# Tuning a minibinder against a clan AA aspartic protease

The target is a clan AA aspartic protease from Planctomycetota, or possibly one domain of it. Its binding site combines an exposed strand, a hydrophobic patch between that strand and a short helix, and acidic residues around the rim.

Target sequence: MITGHVDHSGRALIEIEISPSSTPQSTFALLAWIDTGFTGELVLPQSLIDQLQFAPSGSVSAVLADGSQVVLRTYSCILRWFGEERQLEVVGNDGDHALLGVGLLLDHVLHIDYTTGILSVE

Starting binder, 70 residues: QPVEEGLIVRAVADVNDDGDTGTLRIEDRADPSVTSSAEFTFKENSAGRLVAPVIVEHQGRNYLFNLRKQ

Modelled complex:
């Protein structure tokens, strides 16, 4: 079970541990924002991808709200998740925290209590 | 079954008078007198926002933050 908290802006935050795939022994702890509207697995702030020099792994296309298309580079990341090391491909964004989506939650139960600000994933 | 290691540490950023540099200090939640810190510098990212990626080592664990100015 992982426990987390709701911040002052109402974001559901948990701590996660990641490593660059090229240096899997180098583990970093950071906050992830749980977003049940995001169907993917993990997005990282691009500035953190750059700082830790995560290796590129490919690209994906996305369609923006105005219908325009962008190409997003993907990066190779290891996530420690419920006792396993998960090899992931992640994209970068302009965020403060990692973004954690339904792709990592499907086999888990998410509890969020906004009255206490306590959440858990089990 | 994984167990969450360490609760969220408390982190406070102190920005220097130049507005561009500062010190990020984290405190152990179990003992606030145990602290670690690292210096940071805000830089403009591709979206025009001022951000500072910073790593703070605390009790043998690396903590990763992406600070945003304002």
């Amino acid at each position: 079970m992982i426990t987390g908290h709701v911040d002052h802006s109402g974001r559901a935050l948990i701590e996660i541990e990641i490593s660059p795939s090229s240096t899997p022994q180098s583990t970093f702890a950071l906050l992830a924002w749980i977003d049940t509207g995001f169907t993917g697995e993990l997005v990282l702030p691009q500035s953190l991808i750059d700082q830790l020099q995560f290796a590129p792994s490919g690209s994906v296309s996305a369609v923006l709200a105005d219908g325009s298309q962008v190409v997003l580079r993907t990066y190779s990341c290891i996530l420690r998740w419920f006792g396993e090391e998960r090899q992931l491909e992640v994209v970068g964004n302009d965020g403060d925290h990692a973004l954690l989506g339904v792709g990592l939650l499907l086999d888990h139960v998410l509890h969020i209590d906004y009255t206490t600000g306590i959440l858990s994933v089990e | 079954q994984p167990v969450e290691e360490g609760l969220i540490v408390r982190a406070v950023a102190d920005v220097n008078d130049d507005g561009d540099t500062g010190t990020l200090r984290i405190e152990d939640r179990a003992d606030p007198s145990v602290t670690s810190s690292a210096e940071f510098t805000f830089k403009e990212n591709s979206a025009g926002r001022l951000v500072a990626p910073v790593i703070v080592e605390h009790q043998g664990r690396n903590y990763l933050f992406n600070l945003r100015k304002q």

All structures and outcomes here are computed predictions, not measurements.

At the start, binder Asn62 and Leu64 form backbone hydrogen bonds with target Ala29, pairing strand with strand. The Leu64 side chain rests on the target's hydrophobic patch, while binder Arg49, Arg61 and Arg68 form salt bridges with the rim. Each variant swaps binder residues in the best design so far and is compared with it. Swaps carry forward only when the variant ranks higher.

## Q1N/I55P/R61I

Binder Gln1 has no lasting contact, Ile55 lies against target Phe28, and Arg61 pairs with target Glu15 and Glu17. With asparagine, proline and isoleucine in their places, the variant ranks far lower.

No reliable bound arrangement emerges. Proline lacks a backbone NH and may disrupt its strand, though its effect cannot be separated from the other swaps.

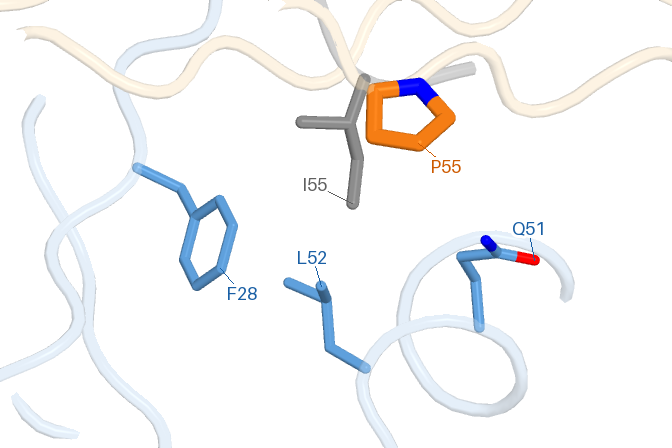
I55P overlaid on the earlier pose near target Phe28, Gln51 and Leu52, with the old side chain gray, the new one orange and target residues blue. Here and below, any dashes link polar atoms that lie close in one sampled model; the text counts only contacts that most of the models share.

## N66D

Binder Asn66 touches target Pro45 and Leu48 and hydrogen-bonds to Ser47 and the Gly95 backbone. Swapping it for aspartate is predicted to be deleterious.

Asp66 keeps Ser47 and Leu48 but loses Pro45 and Gly95. Those losses probably hurt, as may a negative charge near target Asp96.

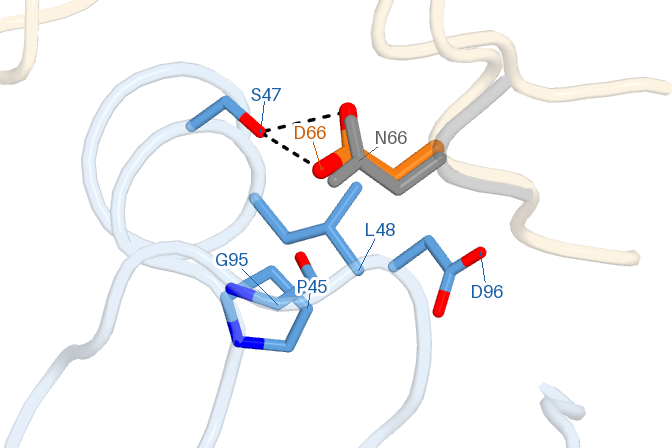
N66D beside target Pro45, Ser47, Leu48, Gly95 and Asp96.

## N66T

The same asparagine, spanning the target's helix and Gly95, now becomes threonine. The modelled interaction gets weaker.

Thr66 touches only target Asp96. Its short, branched side chain seems unable to reach the old partners.

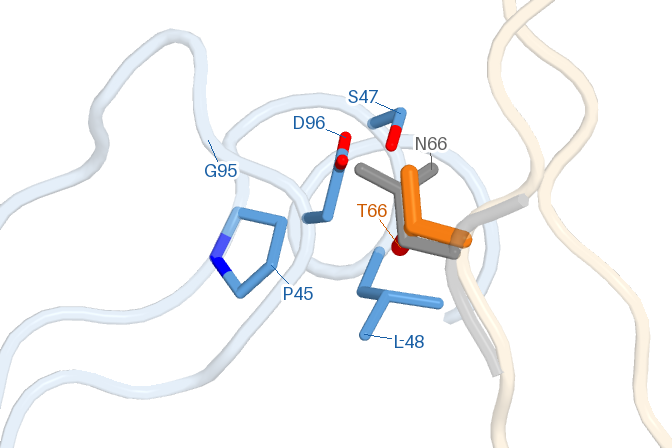
N66T with target Pro45, Ser47, Leu48, Gly95 and Asp96.

## L7N/A47N/N66W

Asparagines replace binder Leu7, which grazes target Thr3 and Glu15, and binder Ala47, which rests on target Asp94. Tryptophan replaces Asn66 beside the target helix. This variant ranks much lower.

The binder can no longer be placed with confidence. Tryptophan may be too bulky here, but either asparagine could contribute.

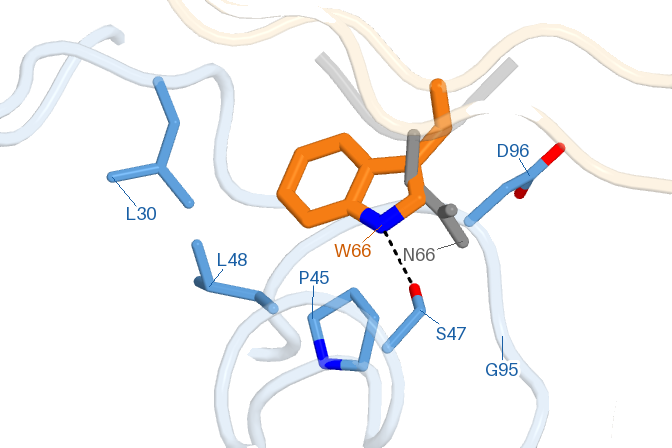
N66W among target Leu30, Pro45, Ser47, Leu48 and Asp96.

## P2L/R68K

Binder Pro2, which has no regular partner, becomes leucine, and Arg68, salt-bridged to target Asp96, becomes lysine. The pair ranks lower.

Lys68 keeps the bridge and Leu2 stays unengaged, so the contacts do not explain the drop.

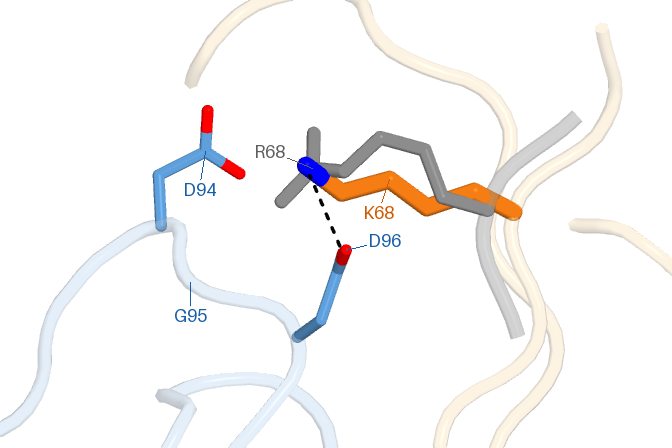
R68K next to target Asp94, Gly95 and Asp96.

## S46R/P53V/N66L

Arginine replaces binder Ser46, which has no stable contact. Valine replaces Pro53, lying against target Ser47 and Gln51, and leucine replaces the hydrogen-bonding Asn66. The modelled interaction gets stronger, and all three swaps carry forward.

Arg46 reaches target Gln46 and forms a salt bridge with Asp50. Val53 adds contact with target Leu48 and a backbone hydrogen bond to Gln51, plausibly using the NH that proline lacks. Leu66 gives up its predecessor's hydrogen bonds but touches target Pro45 and Asp96. Together they appear to fit the helix region better, although no single swap can take the credit.

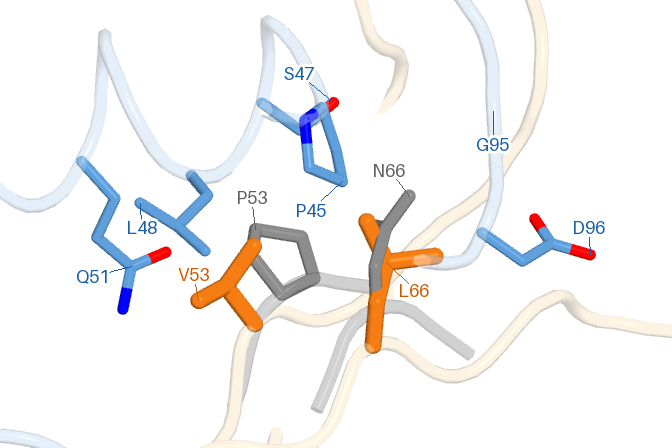
N66L and P53V with target Pro45, Ser47, Leu48, Gln51 and Asp96.

## E5A

Binder Glu5 sits in the N-terminal loop without a consistent partner. Alanine here is predicted to be beneficial and joins the best design so far.

Ala5 only brushes target Leu31, but its neighbours engage. Binder Leu7 now touches target His5, and binder Glu4 hydrogen-bonds to that histidine despite approaching the target's negative Asp7. Removing a charge may let the loop settle closer.

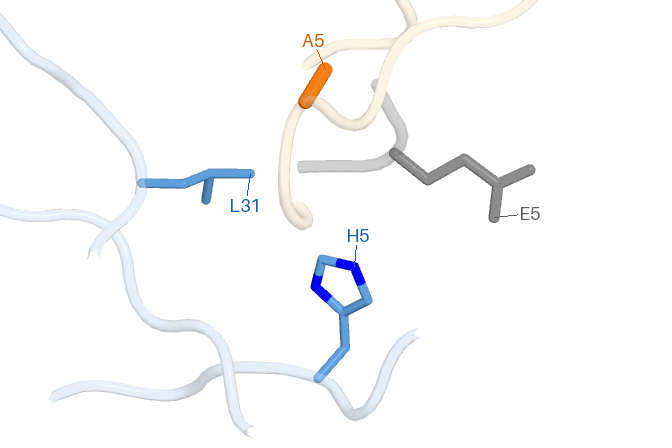
E5A near target His5 and Leu31.

## E4Q/L7F/L64M

Binder Glu4, bonded to target His5, becomes glutamine, and Leu7, lying along target Thr3 to His5, becomes phenylalanine. Methionine replaces Leu64 against target Phe28, Leu48 and Leu52. The result ranks far lower.

Gln4 switches to target His97 and Phe7 loses His5, while Met64 keeps the hydrophobic patch and strand pairing. The loop's departure from His5 is one plausible cause, though methionine may also fit less well.

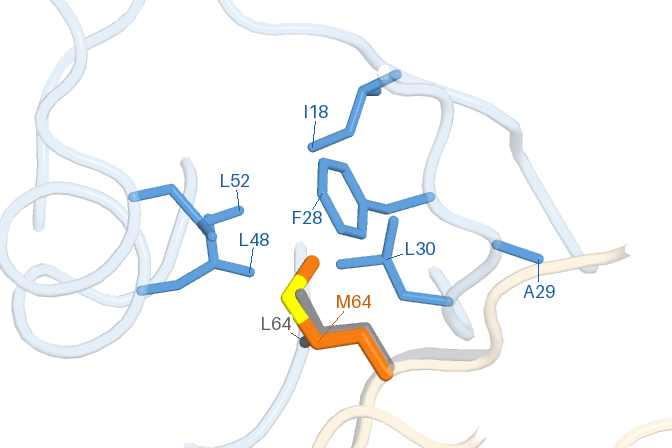
L64M among target Phe28, Ala29, Leu30, Leu48 and Leu52.

## E4R

This swap reverses the charge of binder Glu4, which bonds to target His5 and sits near Asp7. The variant ranks lower.

Arginine might be expected to pair with Asp7, yet it finds no lasting partner. The His5 hydrogen bond apparently matters more than relief from the nearby like charge.

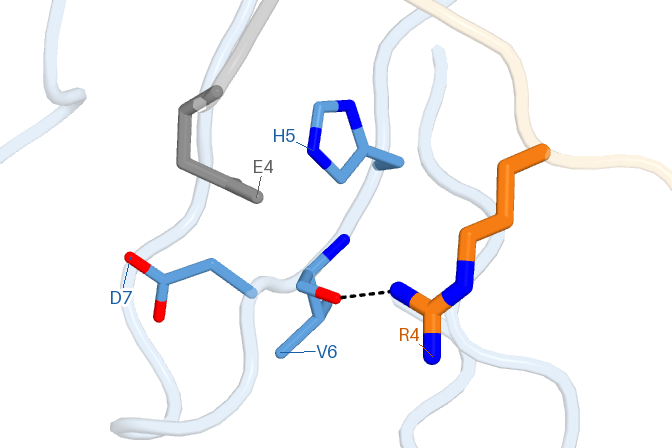
E4R, with the old binder overlaid on the new pose, near target His5, Val6 and Asp7.

## E4P/R46D

Proline replaces binder Glu4 at target His5, and aspartate replaces binder Arg46 at target Gln46 and Asp50. The modelled interaction gets much weaker.

Pro4 loses hold of the target, and Asp46 faces Asp50 with the same charge. Both the missing hydrogen bond and the new repulsion probably contribute.

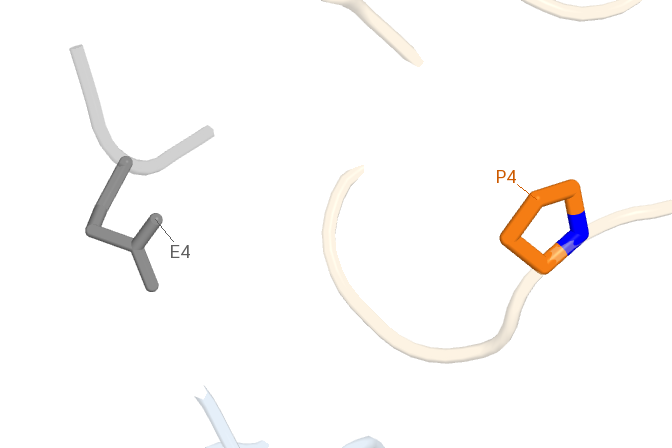
E4P, with the old binder overlaid on the new pose and no target residue close enough to draw.

## E4S/L64D

Binder Glu4, the partner of target His5, becomes serine, while Leu64, on the hydrophobic patch, becomes aspartate. The combination is predicted to be strongly deleterious.

No dependable model of the complex results. Burying a carboxylate among phenylalanine and leucines is costly, making L64D the likelier culprit, but it is not tested alone.

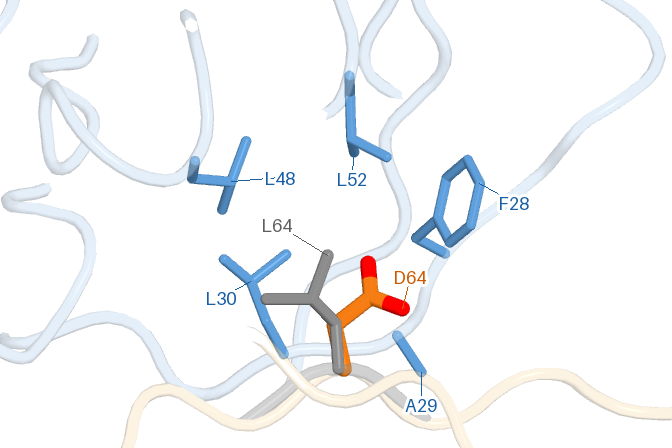
L64D overlaid on the earlier pose, with target Phe28, Ala29, Leu30, Leu48 and Leu52.

## L7P/S36A

Proline replaces binder Leu7 along target Thr3, Gly4 and His5, and alanine replaces Ser36, a strand residue with no regular target contact. This variant ranks higher, so both swaps stay.

Pro7 rests on target Glu15, Ala36 remains unengaged, and binder Asn62 gains a hydrogen bond to the target's Thr27 backbone. Proline may stiffen the loop in a useful shape, although an indirect effect of Ala36 is possible.

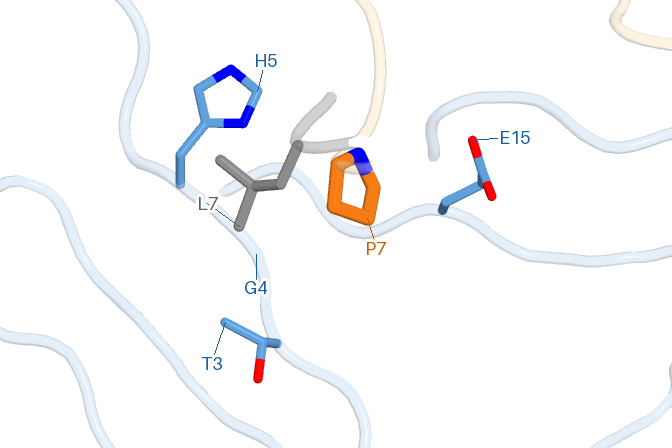
L7P beside target Thr3, Gly4, His5 and Glu15.

## R49Q/V51N/R61T

Binder Arg49 pairs with target Asp94, Val51 grazes target Ser47, and Arg61 bridges target Glu15 and Glu17. Changing them to glutamine, asparagine and threonine makes the modelled interaction far weaker.

Asn51 gains a hydrogen bond to Ser47, but Gln49 and Thr61 hardly reach the target. Binder Asn45, Arg46 and Leu64 also lose target Asp94, Asp50 and Phe28, respectively, suggesting that the disturbance spreads across the interface.

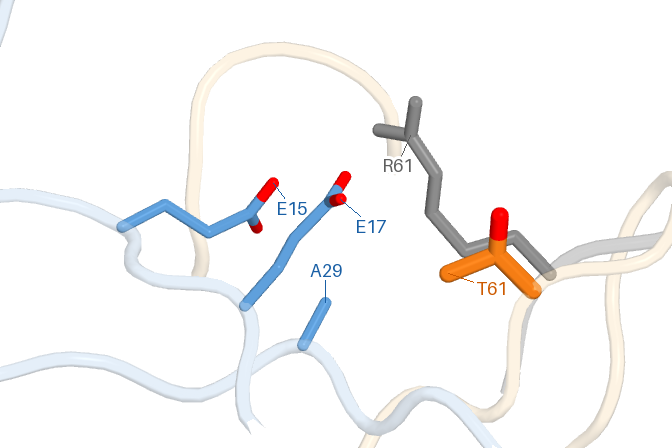
R61T with target Glu15, Glu17 and Ala29.

## R49K/V51H/I55E

Here lysine replaces binder Arg49 at target Asp94, histidine replaces Val51 near target Ser47, and glutamate replaces Ile55 on target Phe28. The variant ranks much lower.

Lys49 keeps the charge but not the salt bridge, and binder Asn45 also lets go of Asp94. His51 makes only glancing contacts, while Glu55 still touches Phe28. Arginine's reach may be needed, and a carboxylate probably suits the aromatic ring poorly.

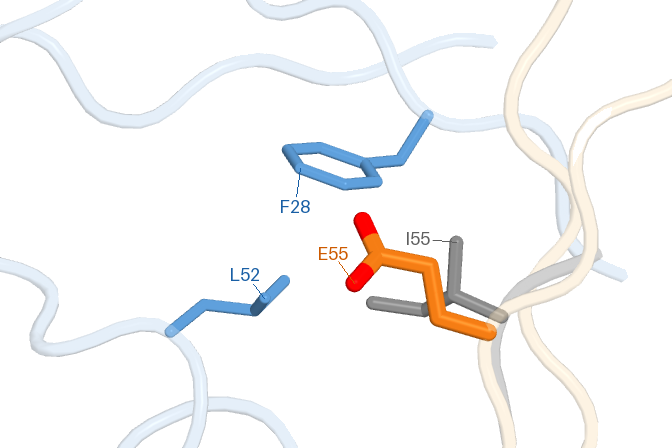
I55E next to target Phe28 and Leu52.

## I8H/N45L/R61L

Binder Ile8, just touching target Glu15, becomes histidine. Leucines replace Asn45, hydrogen-bonded to target Asp94, and Arg61, paired with the target glutamates. These swaps are predicted to be highly deleterious.

His8 stays marginal, Leu45 moves to target Ser47, and Leu61 lies on target Thr27 and Ala29. Binder Ala47 also loses Asp94. A looser fit around that aspartate may outweigh the new hydrogen bonds from binder Arg49 and Asn62 to the target backbone.

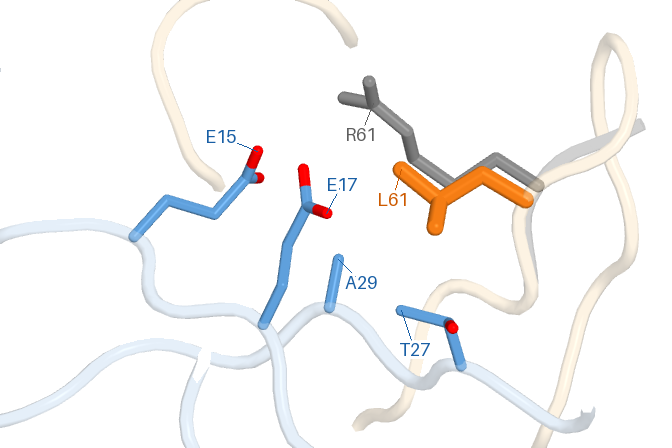
R61L among target Glu15, Glu17, Thr27 and Ala29.

## E4P/R46D/A47D

Binder Glu4, now nestled against target His5, Asp7, Leu13 and Leu31, becomes proline. Aspartates replace Arg46 at target Asp50 and Ala47 at target Asp94. The modelled interaction weakens sharply.

Each new aspartate confronts a target aspartate, and Pro4 only skims target Thr3. Binder Pro7 and Asn45 lose their partners too. Repulsion from the acidic rim likely compounds the loop's lost contacts.

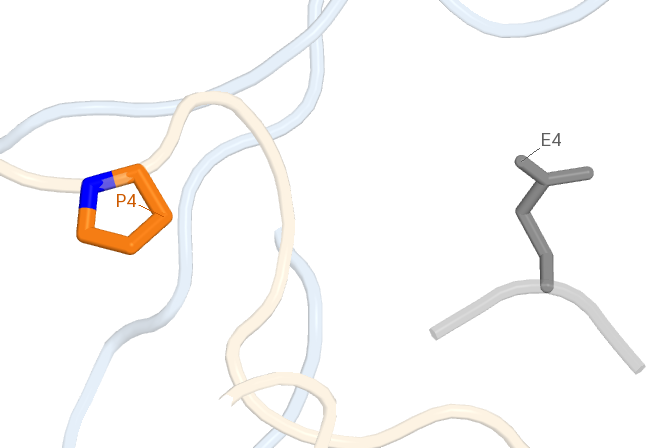
E4P, with the earlier binder superimposed on the new pose and no target residue near enough to show.

## E4N/N45K

Asparagine replaces binder Glu4 at target His5, and lysine replaces binder Asn45 at target Asp94. This pair ranks far lower.

Asn4 bonds to target Asp7 instead and touches Leu13. Lys45 rests on target Ser47 without bridging to Asp94. Binder Arg46 switches from target Asp50 to Asp94, which binder Ala47 no longer touches. The added positive charge may be rearranging a network that already fits.

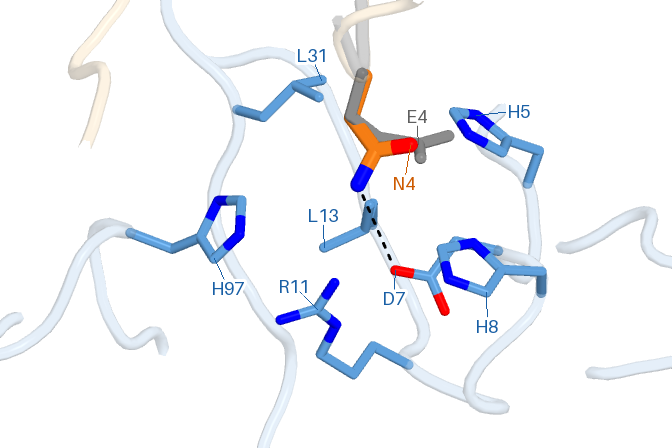
E4N surrounded by target His5, Asp7, Leu13, Leu31 and His97.

## R61M

Binder Arg61, salt-bridged to target Glu15 and Glu17, becomes methionine. The swap is predicted to be neutral and is not carried forward.

Met61 lies along target Glu17, Thr27, Phe28 and Ala29. Binder Asn62 gains a backbone-to-backbone bond with Thr27, while binder Leu64 loses Phe28. Packing seems able to replace these salt bridges, so their loss alone is unlikely to explain the earlier drops involving position 61.

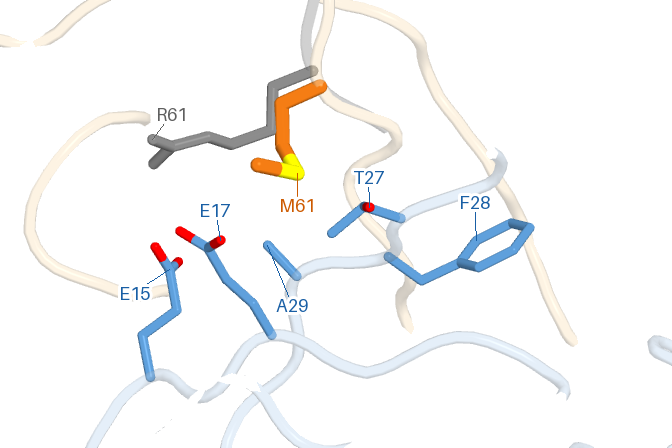
R61M with target Glu15, Glu17, Thr27, Phe28 and Ala29.

## R49E/Y63F/L66A

Glutamate replaces binder Arg49 at target Asp94, phenylalanine replaces Tyr63 on target Ala29, and alanine replaces Leu66 on target Pro45. The modelled interaction becomes much weaker.

Phe63 keeps its contact, but Glu49 scarcely meets Asp94, and Ala66 trades Pro45 for target Asp96. Binder Asn45 and Arg46 also lose their partners. Charge reversal and the smaller side chain at 66 are both plausible causes.

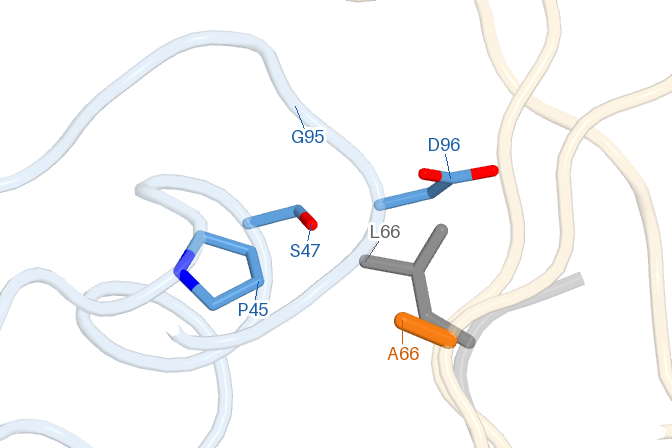
L66A near target Pro45, Ser47, Gly95 and Asp96.

## The design with E5A/L7P/S36A/S46R/P53V/N66L

The best design overall comes from the L7P/S36A variant. It ranks far higher than the start, and its interface is predicted with confidence.

Final sequence: QPVEAGPIVRAVADVNDDGDTGTLRIEDRADPSVTASAEFTFKENRAGRLVAVVIVEHQGRNYLFLLRKQ

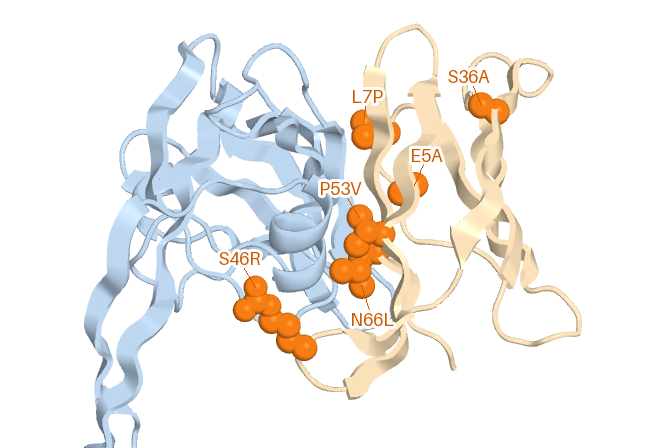
The final complex, with the target pale blue, the binder pale orange and side chains that differ from the start as orange spheres.

## What this target wants from a binder

The predictions favor a binder strand paired with target Ala29 through positions 62 and 64, backed by hydrophobic side chains. Binder Leu64 covers target Phe28, Leu30, Leu48 and Leu52, and binder Ile55 adds to the Phe28 contact. Near the target helix, they favor Val53 together with a residue at 66, such as leucine, that reaches target Pro45.

At the acidic rim, the favored arrangement has binder Arg46 at target Asp50, binder Asn45, Ala47 and Arg49 around target Asp94, and binder Arg68 at target Asp96. Charge alone may not suffice, since variants with lysine at 45, 49 or 68 all rank lower, though each carries other swaps. Position 61 accepts arginine or methionine about equally. In the binder's N-terminal loop, the predictions favor Glu4 bonded to target His5, accompanied by Ala5 and Pro7.

Single swaps argue against arginine at binder position 4 and aspartate or threonine at 66. Combined swaps suggest, less directly, avoiding acidic residues at 46, 47 and 49, negative charge at 55 and 64, proline at 55, and very large or very small side chains at 66.